# Nanobody mutations against a LuxR-type DNA-binding domain

The target is an HTH luxR-type domain-containing protein from a Cytophagales bacterium, and the binder is a nanobody. Residues are numbered sequentially along each chain as shown.

Target: MAYFRGKKEAGAALSNLSERELEIIKEIAVGGSSVDIAERLHLSAHTVRTHRRNILHKLGIKNTAELIHTAMENGWI

Starting nanobody: EVQLVESGGGLVQPGGSLRLSCAASGVTGPVLVMGWFRQAPGKGREFVATHLSTDDGGRTNYADSVKGRFTISRDNAGNSVYLQMNSLRAEDTAVYYCLFAVELNGDEDDVRAYWGQGTQVTVSS

In silico complex, binder last:
């Protein structure tokens, strides 16, 4: 049952994220750009992009579009 | 600026069908994700359907509550997304919103979502 494994891995990966990373995921999931998120969280856009890439790597997700799509599937937004 | 306009909502009897459309204007980058959400009175916003653009033509996903009854589709230019809703039920009554996630400045890590204003779907006898 390969698809059950995928759901399990996504859930486990979320538990490994820092509070700051979870905050950034929520902003990405509602569709915030790196600049939008940077302004809201008082960070540089470069720092937000770095967090975004690290989060994608931890979750095993290819890019931001895939992350938004995954967030929709799991009800994060 | 990017603007999304939903249309096709209305009043329909249980078992009926509706086709929602969402047209985008002002898009200046690739549209990577298209989706439909809904919000019933007194409830939070709920995922309905999504289409992710990929090199292989894309992936779709649906909320369990609509699988087999609703179909998401898009035109090939990516400027419009549709939701065919069949076998409608009273619990499908909601305001339906479309979403486009657009890549900015050629940067796949810089994606912004835009939401429509919503179209009302009412399923009632």
């Amino acid at each position: 049952m390969a698809y059950f494994r995928g759901k399990k891995e996504a859930g486990a990966a979320l538990s490994n994220l820092s509070e700051r990373e979870l905050e950034i995921i929520k902003e990405i999931a509602v569709g915030g750009s790196s600049v939008d998120i940077a302004e809201r969280l008082h960070l540089s856009a470069h720092t937000v992009r770095t967090h975004r890439r690290n989060i994608l790597h931890k979750l095993g997700i290819k890019n931001t579009a895939e992350l938004i799509h995954t967030a929709m599937e799991n009800g994060w937004i | 600026e990017v603007q999304l306009v939903e249309s096709g909502g209305g009043l329909v009897q249980p078992g009926g069908s509706l086709r929602l459309s969402c047209a985008a204007s002002g898009v200046t980058g690739p549209v990577l994700v298209m989706g439909w959400f809904r919000q019933a009175p007194g409830k939070g916003r709920e995922f309905v359907a999504t289409h992710l653009s990929t090199d292989d033509g894309g992936r779709t996903n649906y909320a369990d509550s609509v699988k087999g009854r609703f179909t998401i589709s898009r035109d090939n230019a990516g400027n419009s997304v549709y939701l065919q809703m069949n076998s409608l039920r009273a619990e499908d009554t909601a305001v339906y919103y479309c979403l486009f996630a657009v890549e900015l400045n050629g940067d796949e890590d810089d994606v912004r979502a835009y939401w429509g204003q919503g179209t009302q779907v009412t399923v009632s006898s």

Every structure and every outcome below is computed, read from predicted complexes and judged at the binding interface; nothing here was measured in a lab.

## A113->L

Does A113->L make the nanobody bind the target better? Yes, predicted binding goes up. A113 sits late in CDR3, where it lies against target G31 and shares a backbone hydrogen bond with it. L113 gives up that bond and instead packs on target V30 and I68. The likely reason is size: leucine offers far more greasy surface than alanine, and these two target residues are greasy as well. L113 becomes part of the template.

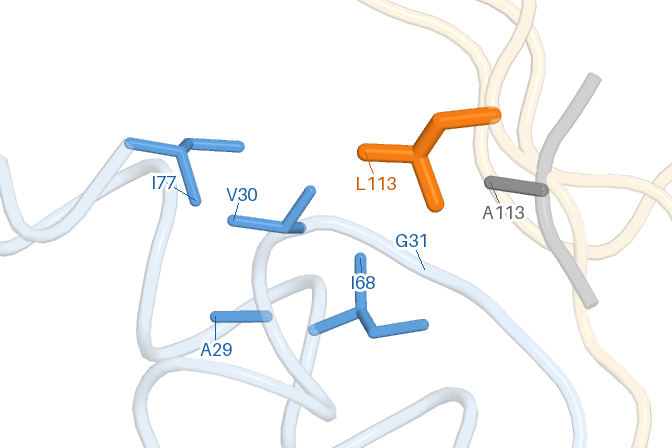
A113->L in close-up, with the old side chain in gray, the new one in orange and target residues including V30, G31 and I68 in blue. The close-ups each come from a single predicted structure, whose polar contacts are dashed; some don't hold up in repeat predictions, and the text doesn't count them.

## D109->F

Does D109->F hurt or help the nanobody's binding to the target? It hurts, according to the prediction. D109, in the middle of CDR3, forms a salt bridge with target R52 and a hydrogen bond with target T64. F109 keeps a backbone hydrogen bond to R52 and packs on R49, R52 and R53, but the salt bridge is gone. This patch of the target is rich in arginine, so losing a negative charge probably costs more than an aromatic ring brings in. The template keeps D109.

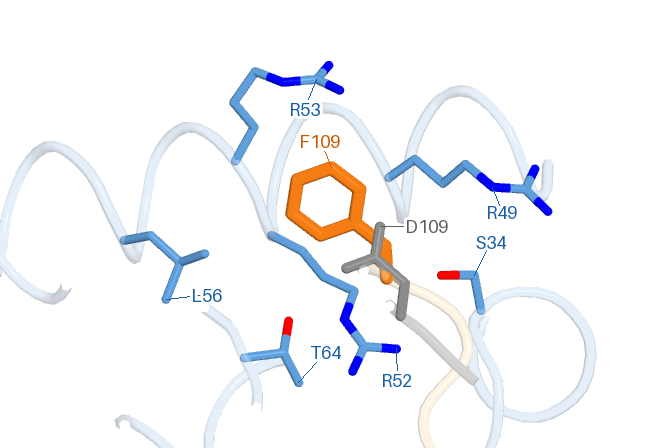
D109->F beside target residues S34, R49, R52, R53, L56 and T64.

## R112->N

Is R112->N an upgrade over the template? No, it's a predicted downgrade. R112 is a CDR3 residue with no steady contact to the target in the template, and N112 manages only a glancing touch on target G32. The changes nearby are mixed: binder D110 gains a hydrogen bond to the backbone of target S34, while D109 loses its salt bridge with target R52. That lost bridge may be behind the drop, though the contacts at position 112 itself don't explain it. R112 stays.

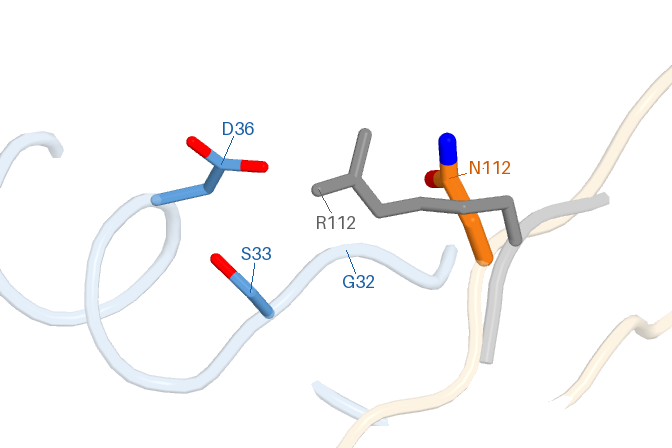
R112->N near target residues G32, S33 and D36.

## V111->L

What is the best estimate for V111->L: stronger, weaker or unchanged binding? Weaker, by this prediction. V111, in CDR3, packs on target T64 and I68 and shares a backbone hydrogen bond with target G32. L111 still packs on T64 and I68 and adds A65, yet the bond to G32 disappears, and so does the salt bridge between binder D109 and target R52. The extra greasy contact probably doesn't repay those polar losses. V111 remains in the template.

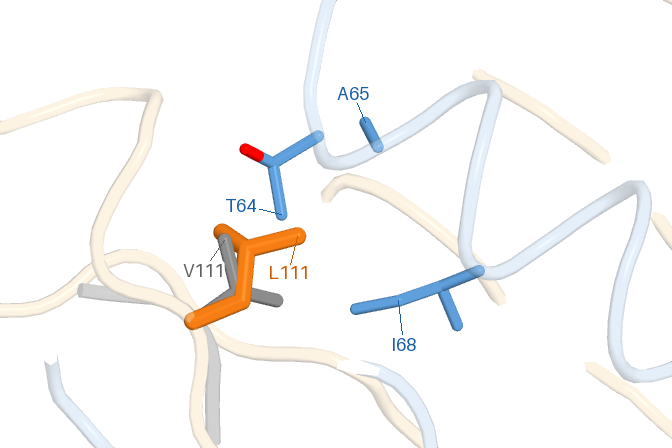
V111->L against target residues T64, A65 and I68.

## V31->I + L32->G

With V31->I + L32->G in place, would the nanobody hold the target more firmly? No, less firmly, the model predicts. Both residues are in CDR1. Position 31 has no steady target contact before or after. L32 packs on target A65, whereas G32 of the binder just grazes it. Glycine has no side chain to pack with, which is a plausible cause, but the two mutations arrive together and neither is tested alone. Neither is kept.

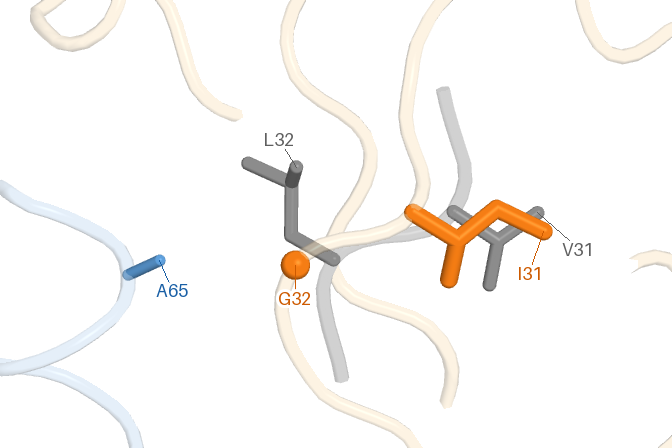
V31->I + L32->G, with target residue A65.

## L52->Q + D109->Q

Does L52->Q + D109->Q make the nanobody bind better? No, it is predicted to bind worse. In CDR2, L52 packs on target A65, E66 and H69; Q52 keeps only E66. In CDR3, Q109 holds on to its backbone hydrogen bond with target R52 but loses the salt bridge. The whole nanobody also shifts on the target, and binder residues L32, V33 and T50 each lose a packing contact. Swapping a greasy side chain and a charged one for neutral polar ones may weaken both spots, but this mutant can't say how much each contributes. The template is unchanged.

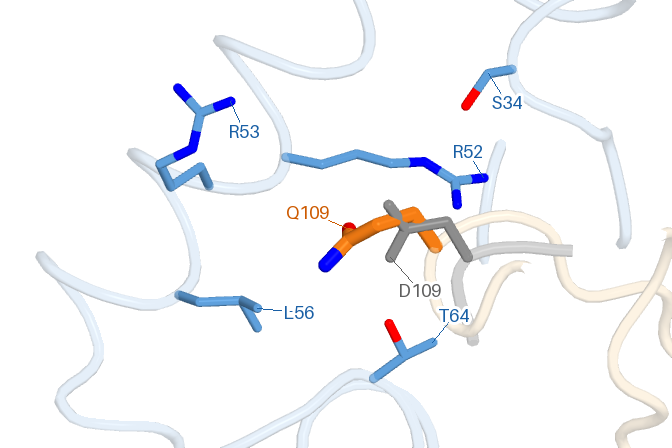
L52->Q + D109->Q, showing the position 109 side, with target residues S34, R52, R53, L56 and T64.

## E108->S

Does E108->S hurt or help? Neither: predicted binding stays about the same. E108, in CDR3, only brushes target N63 and T64, and S108 only brushes T64. With so little contact to begin with, there is probably little to lose. The template keeps E108.

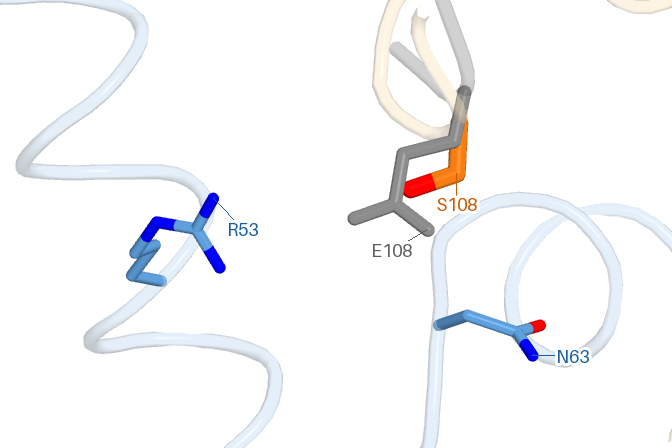
E108->S near target residues R53 and N63.

## D109->Q

Is D109->Q, on its own, an upgrade over the template? No, it's a downgrade by prediction. Q109 is close to aspartate in character but carries no charge. It keeps the backbone hydrogen bond to target R52 and loses the salt bridge, the packing on R52 and the hydrogen bond to target T64. Other binder residues pick up contacts, including a salt bridge from D107 to target R49, yet the mutant still falls short. That fits the idea that the negative charge matters at position 109. D109 stays.

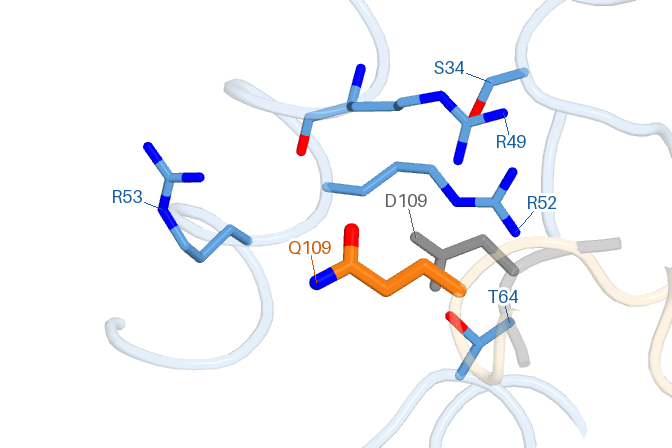
D109->Q on its own, beside target residues S34, R49, R52, R53 and T64.

## V111->A

What is the best estimate for V111->A? It weakens binding, the prediction says. A111 makes only light contact with its target neighbors, losing V111's packing on T64 and I68 and its backbone hydrogen bond with G32. Binder D109 again loses its salt bridge with target R52. Alanine is probably too small to fill this spot. V111 stays in the template.

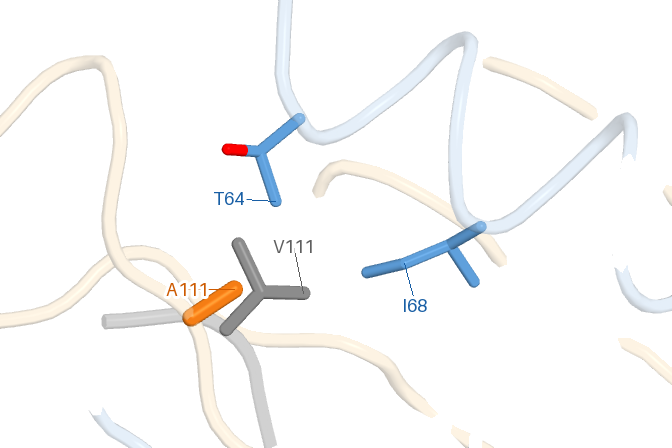
V111->A with target residues T64 and I68.

## E108->P + V111->L

Would E108->P + V111->L give a firmer grip? No, a weaker one is predicted. P108 still only grazes target T64. L111 packs on target T64, A65 and I68 but once more lacks the backbone hydrogen bond with G32, and the D109 salt bridge with target R52 is missing too. V111->L is also predicted to be worse alone, so it may well account for the drop here; what the proline adds or subtracts is unclear. Neither mutation is carried forward.

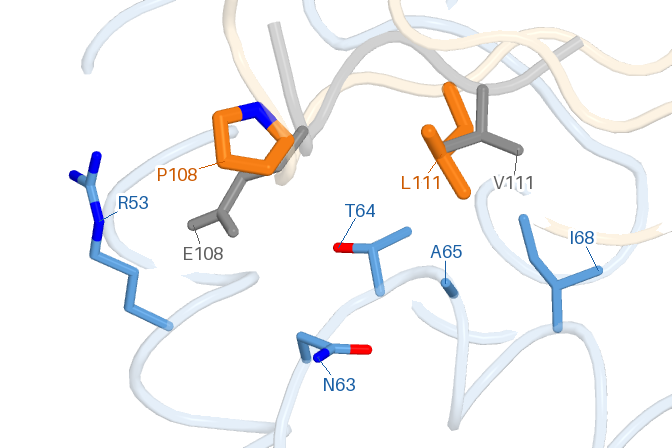
E108->P + V111->L against target residues R53, N63, T64, A65 and I68.

## E108->D

Does E108->D make the nanobody bind better? No, predicted binding stays about the same. On paper D108 looks busier: it packs on target N63 and T64 and gains several hydrogen bonds, to T64 and, through its own backbone, to R52. Meanwhile its neighbor D109 loses its backbone hydrogen bond to R52 and its packing there. The gains and losses may roughly cancel. E108 remains.

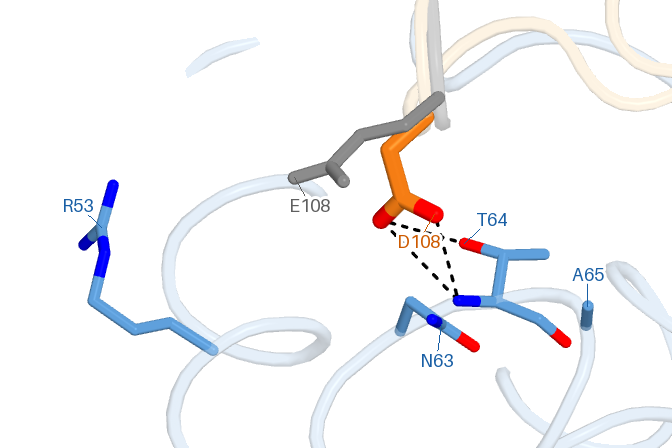
E108->D beside target residues R53, N63, T64 and A65.

## V111->H

Does V111->H hurt or help? It helps, by prediction. H111 keeps the packing on target T64 and I68 and the backbone hydrogen bond with G32, then adds packing on A29 and G31 and a side-chain hydrogen bond to the backbone of A29. The nanobody shifts slightly in its pose, so some neighboring contacts change as well. Histidine can pack and hydrogen bond at once, which probably suits this spot. H111 replaces V111 in the template.

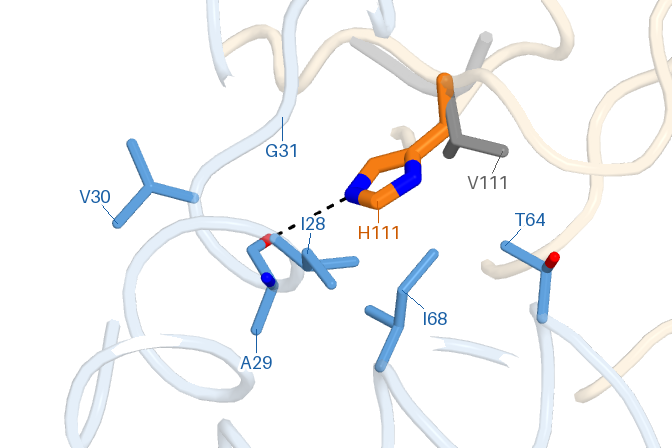
V111->H with target residues I28, A29, V30, G31, T64 and I68.

## D109->Y + H111->I

Is D109->Y + H111->I an upgrade over the new template? No, it's a large predicted downgrade. D109 now bridges to both target R49 and R52, and Y109 has no charge to do so, packing on target R53 and L56 instead. I111 packs on target T64, A65 and I68 but loses both of histidine's hydrogen bonds, to A29 and G32. Two well-connected polar residues give way at once, a reasonable explanation for the size of the drop, though their shares can't be separated. The template stands.

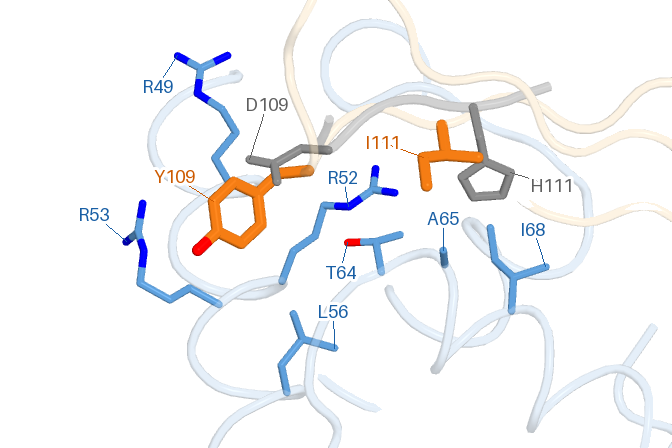
D109->Y + H111->I near target residues R49, R52, R53, L56, T64, A65 and I68.

## L104->I + H111->L

What is the best estimate for L104->I + H111->L? Much weaker binding, the prediction says. L104, in CDR3, packs on target G32, and I104 has no steady target contact. L111 packs on target T64, A65 and I68 without the hydrogen bonds to A29 and G32. Losing those polar contacts likely hurts, but how much belongs to each mutation is open. Both are dropped.

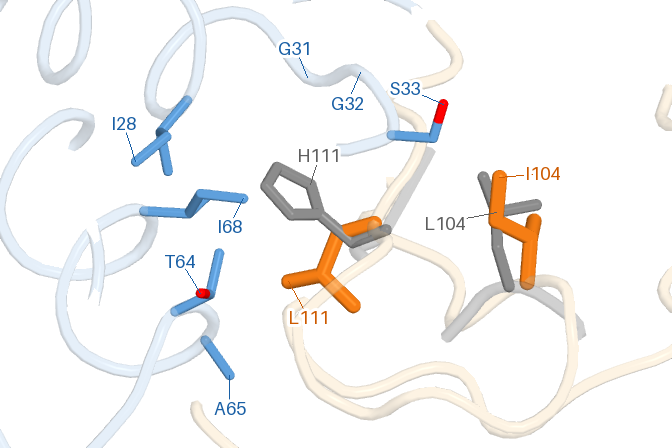
L104->I + H111->L with target residues I28, G31, G32, S33, T64, A65 and I68.

## E108->P + D110->N

With E108->P + D110->N, would the nanobody hold on more firmly? Yes, more firmly, by prediction. This one is surprising on contacts alone. P108 loses a backbone hydrogen bond to target T64. N110 gives up D110's salt bridge with target R49 and its hydrogen bonds to S34, keeping its packing on S33 and gaining a hydrogen bond to that residue's backbone. The listed contacts don't explain the gain, and neither mutation is isolated. Both join the template.

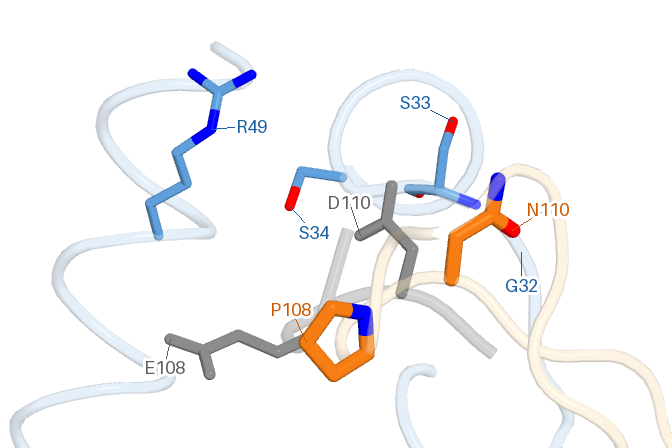
E108->P + D110->N beside target residues G32, S33, S34 and R49.

## H111->M

Does H111->M make the nanobody bind better? No, it is predicted to bind worse. M111 keeps the backbone hydrogen bond with target G32 and packs on T64 and I68, but loses the side-chain hydrogen bonds to the backbones of I28 and A29. Methionine's side chain is greasy and flexible, a poor replacement for histidine's polar ring, which probably explains the drop. H111 stays.

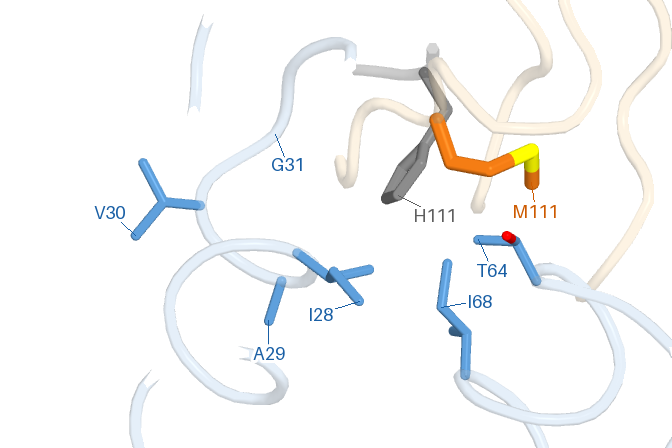
H111->M against target residues I28, A29, V30, G31, T64 and I68.

## The design that comes out ahead

The best design carries E108->P, D110->N, V111->H and A113->L, and its predicted binding is far better than the starting nanobody's.

Final nanobody: EVQLVESGGGLVQPGGSLRLSCAASGVTGPVLVMGWFRQAPGKGREFVATHLSTDDGGRTNYADSVKGRFTISRDNAGNSVYLQMNSLRAEDTAVYYCLFAVELNGDPDNHRLYWGQGTQVTVSS

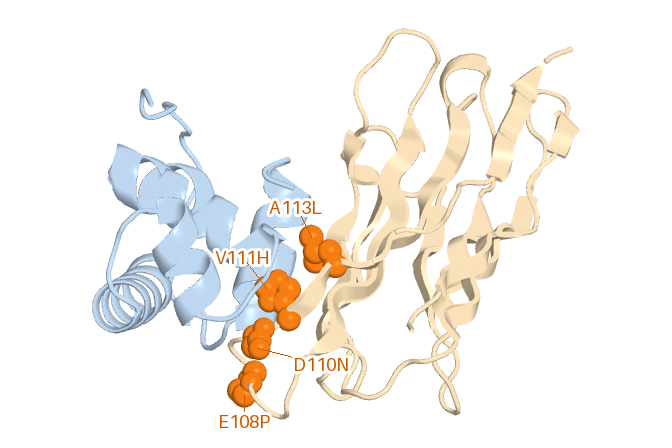
The whole final complex, with the target in pale blue, the nanobody in pale orange and the changed side chains as orange spheres.

## What this target wants from a binder

The predictions favor a greasy base with a polar, charged CDR3 loop on top. Binder residues L32, V33, F37, F47, L52 and L99 pack around target A65, H69 and M72. Large hydrophobic side chains suit this area, and the mutants that cut back L32 or L52 fare worse, though always alongside another mutation.

Position 109 favors aspartate, facing target R52. Phenylalanine and glutamine are each predicted to be worse there, and tyrosine fails in a pair, so avoid giving up the negative charge.

Position 111 favors a side chain that both packs and hydrogen bonds. Histidine beats valine; alanine and leucine fall below valine, and methionine falls below histidine. Filling the space with grease alone is not enough.

Position 113 favors leucine over alanine, near target V30 and I68. Position 112 is best left as arginine, for reasons the contacts leave unclear. Position 108 tolerates serine and aspartate with little change. Proline there and asparagine at 110 are favored as a pair, but which of them helps remains unknown.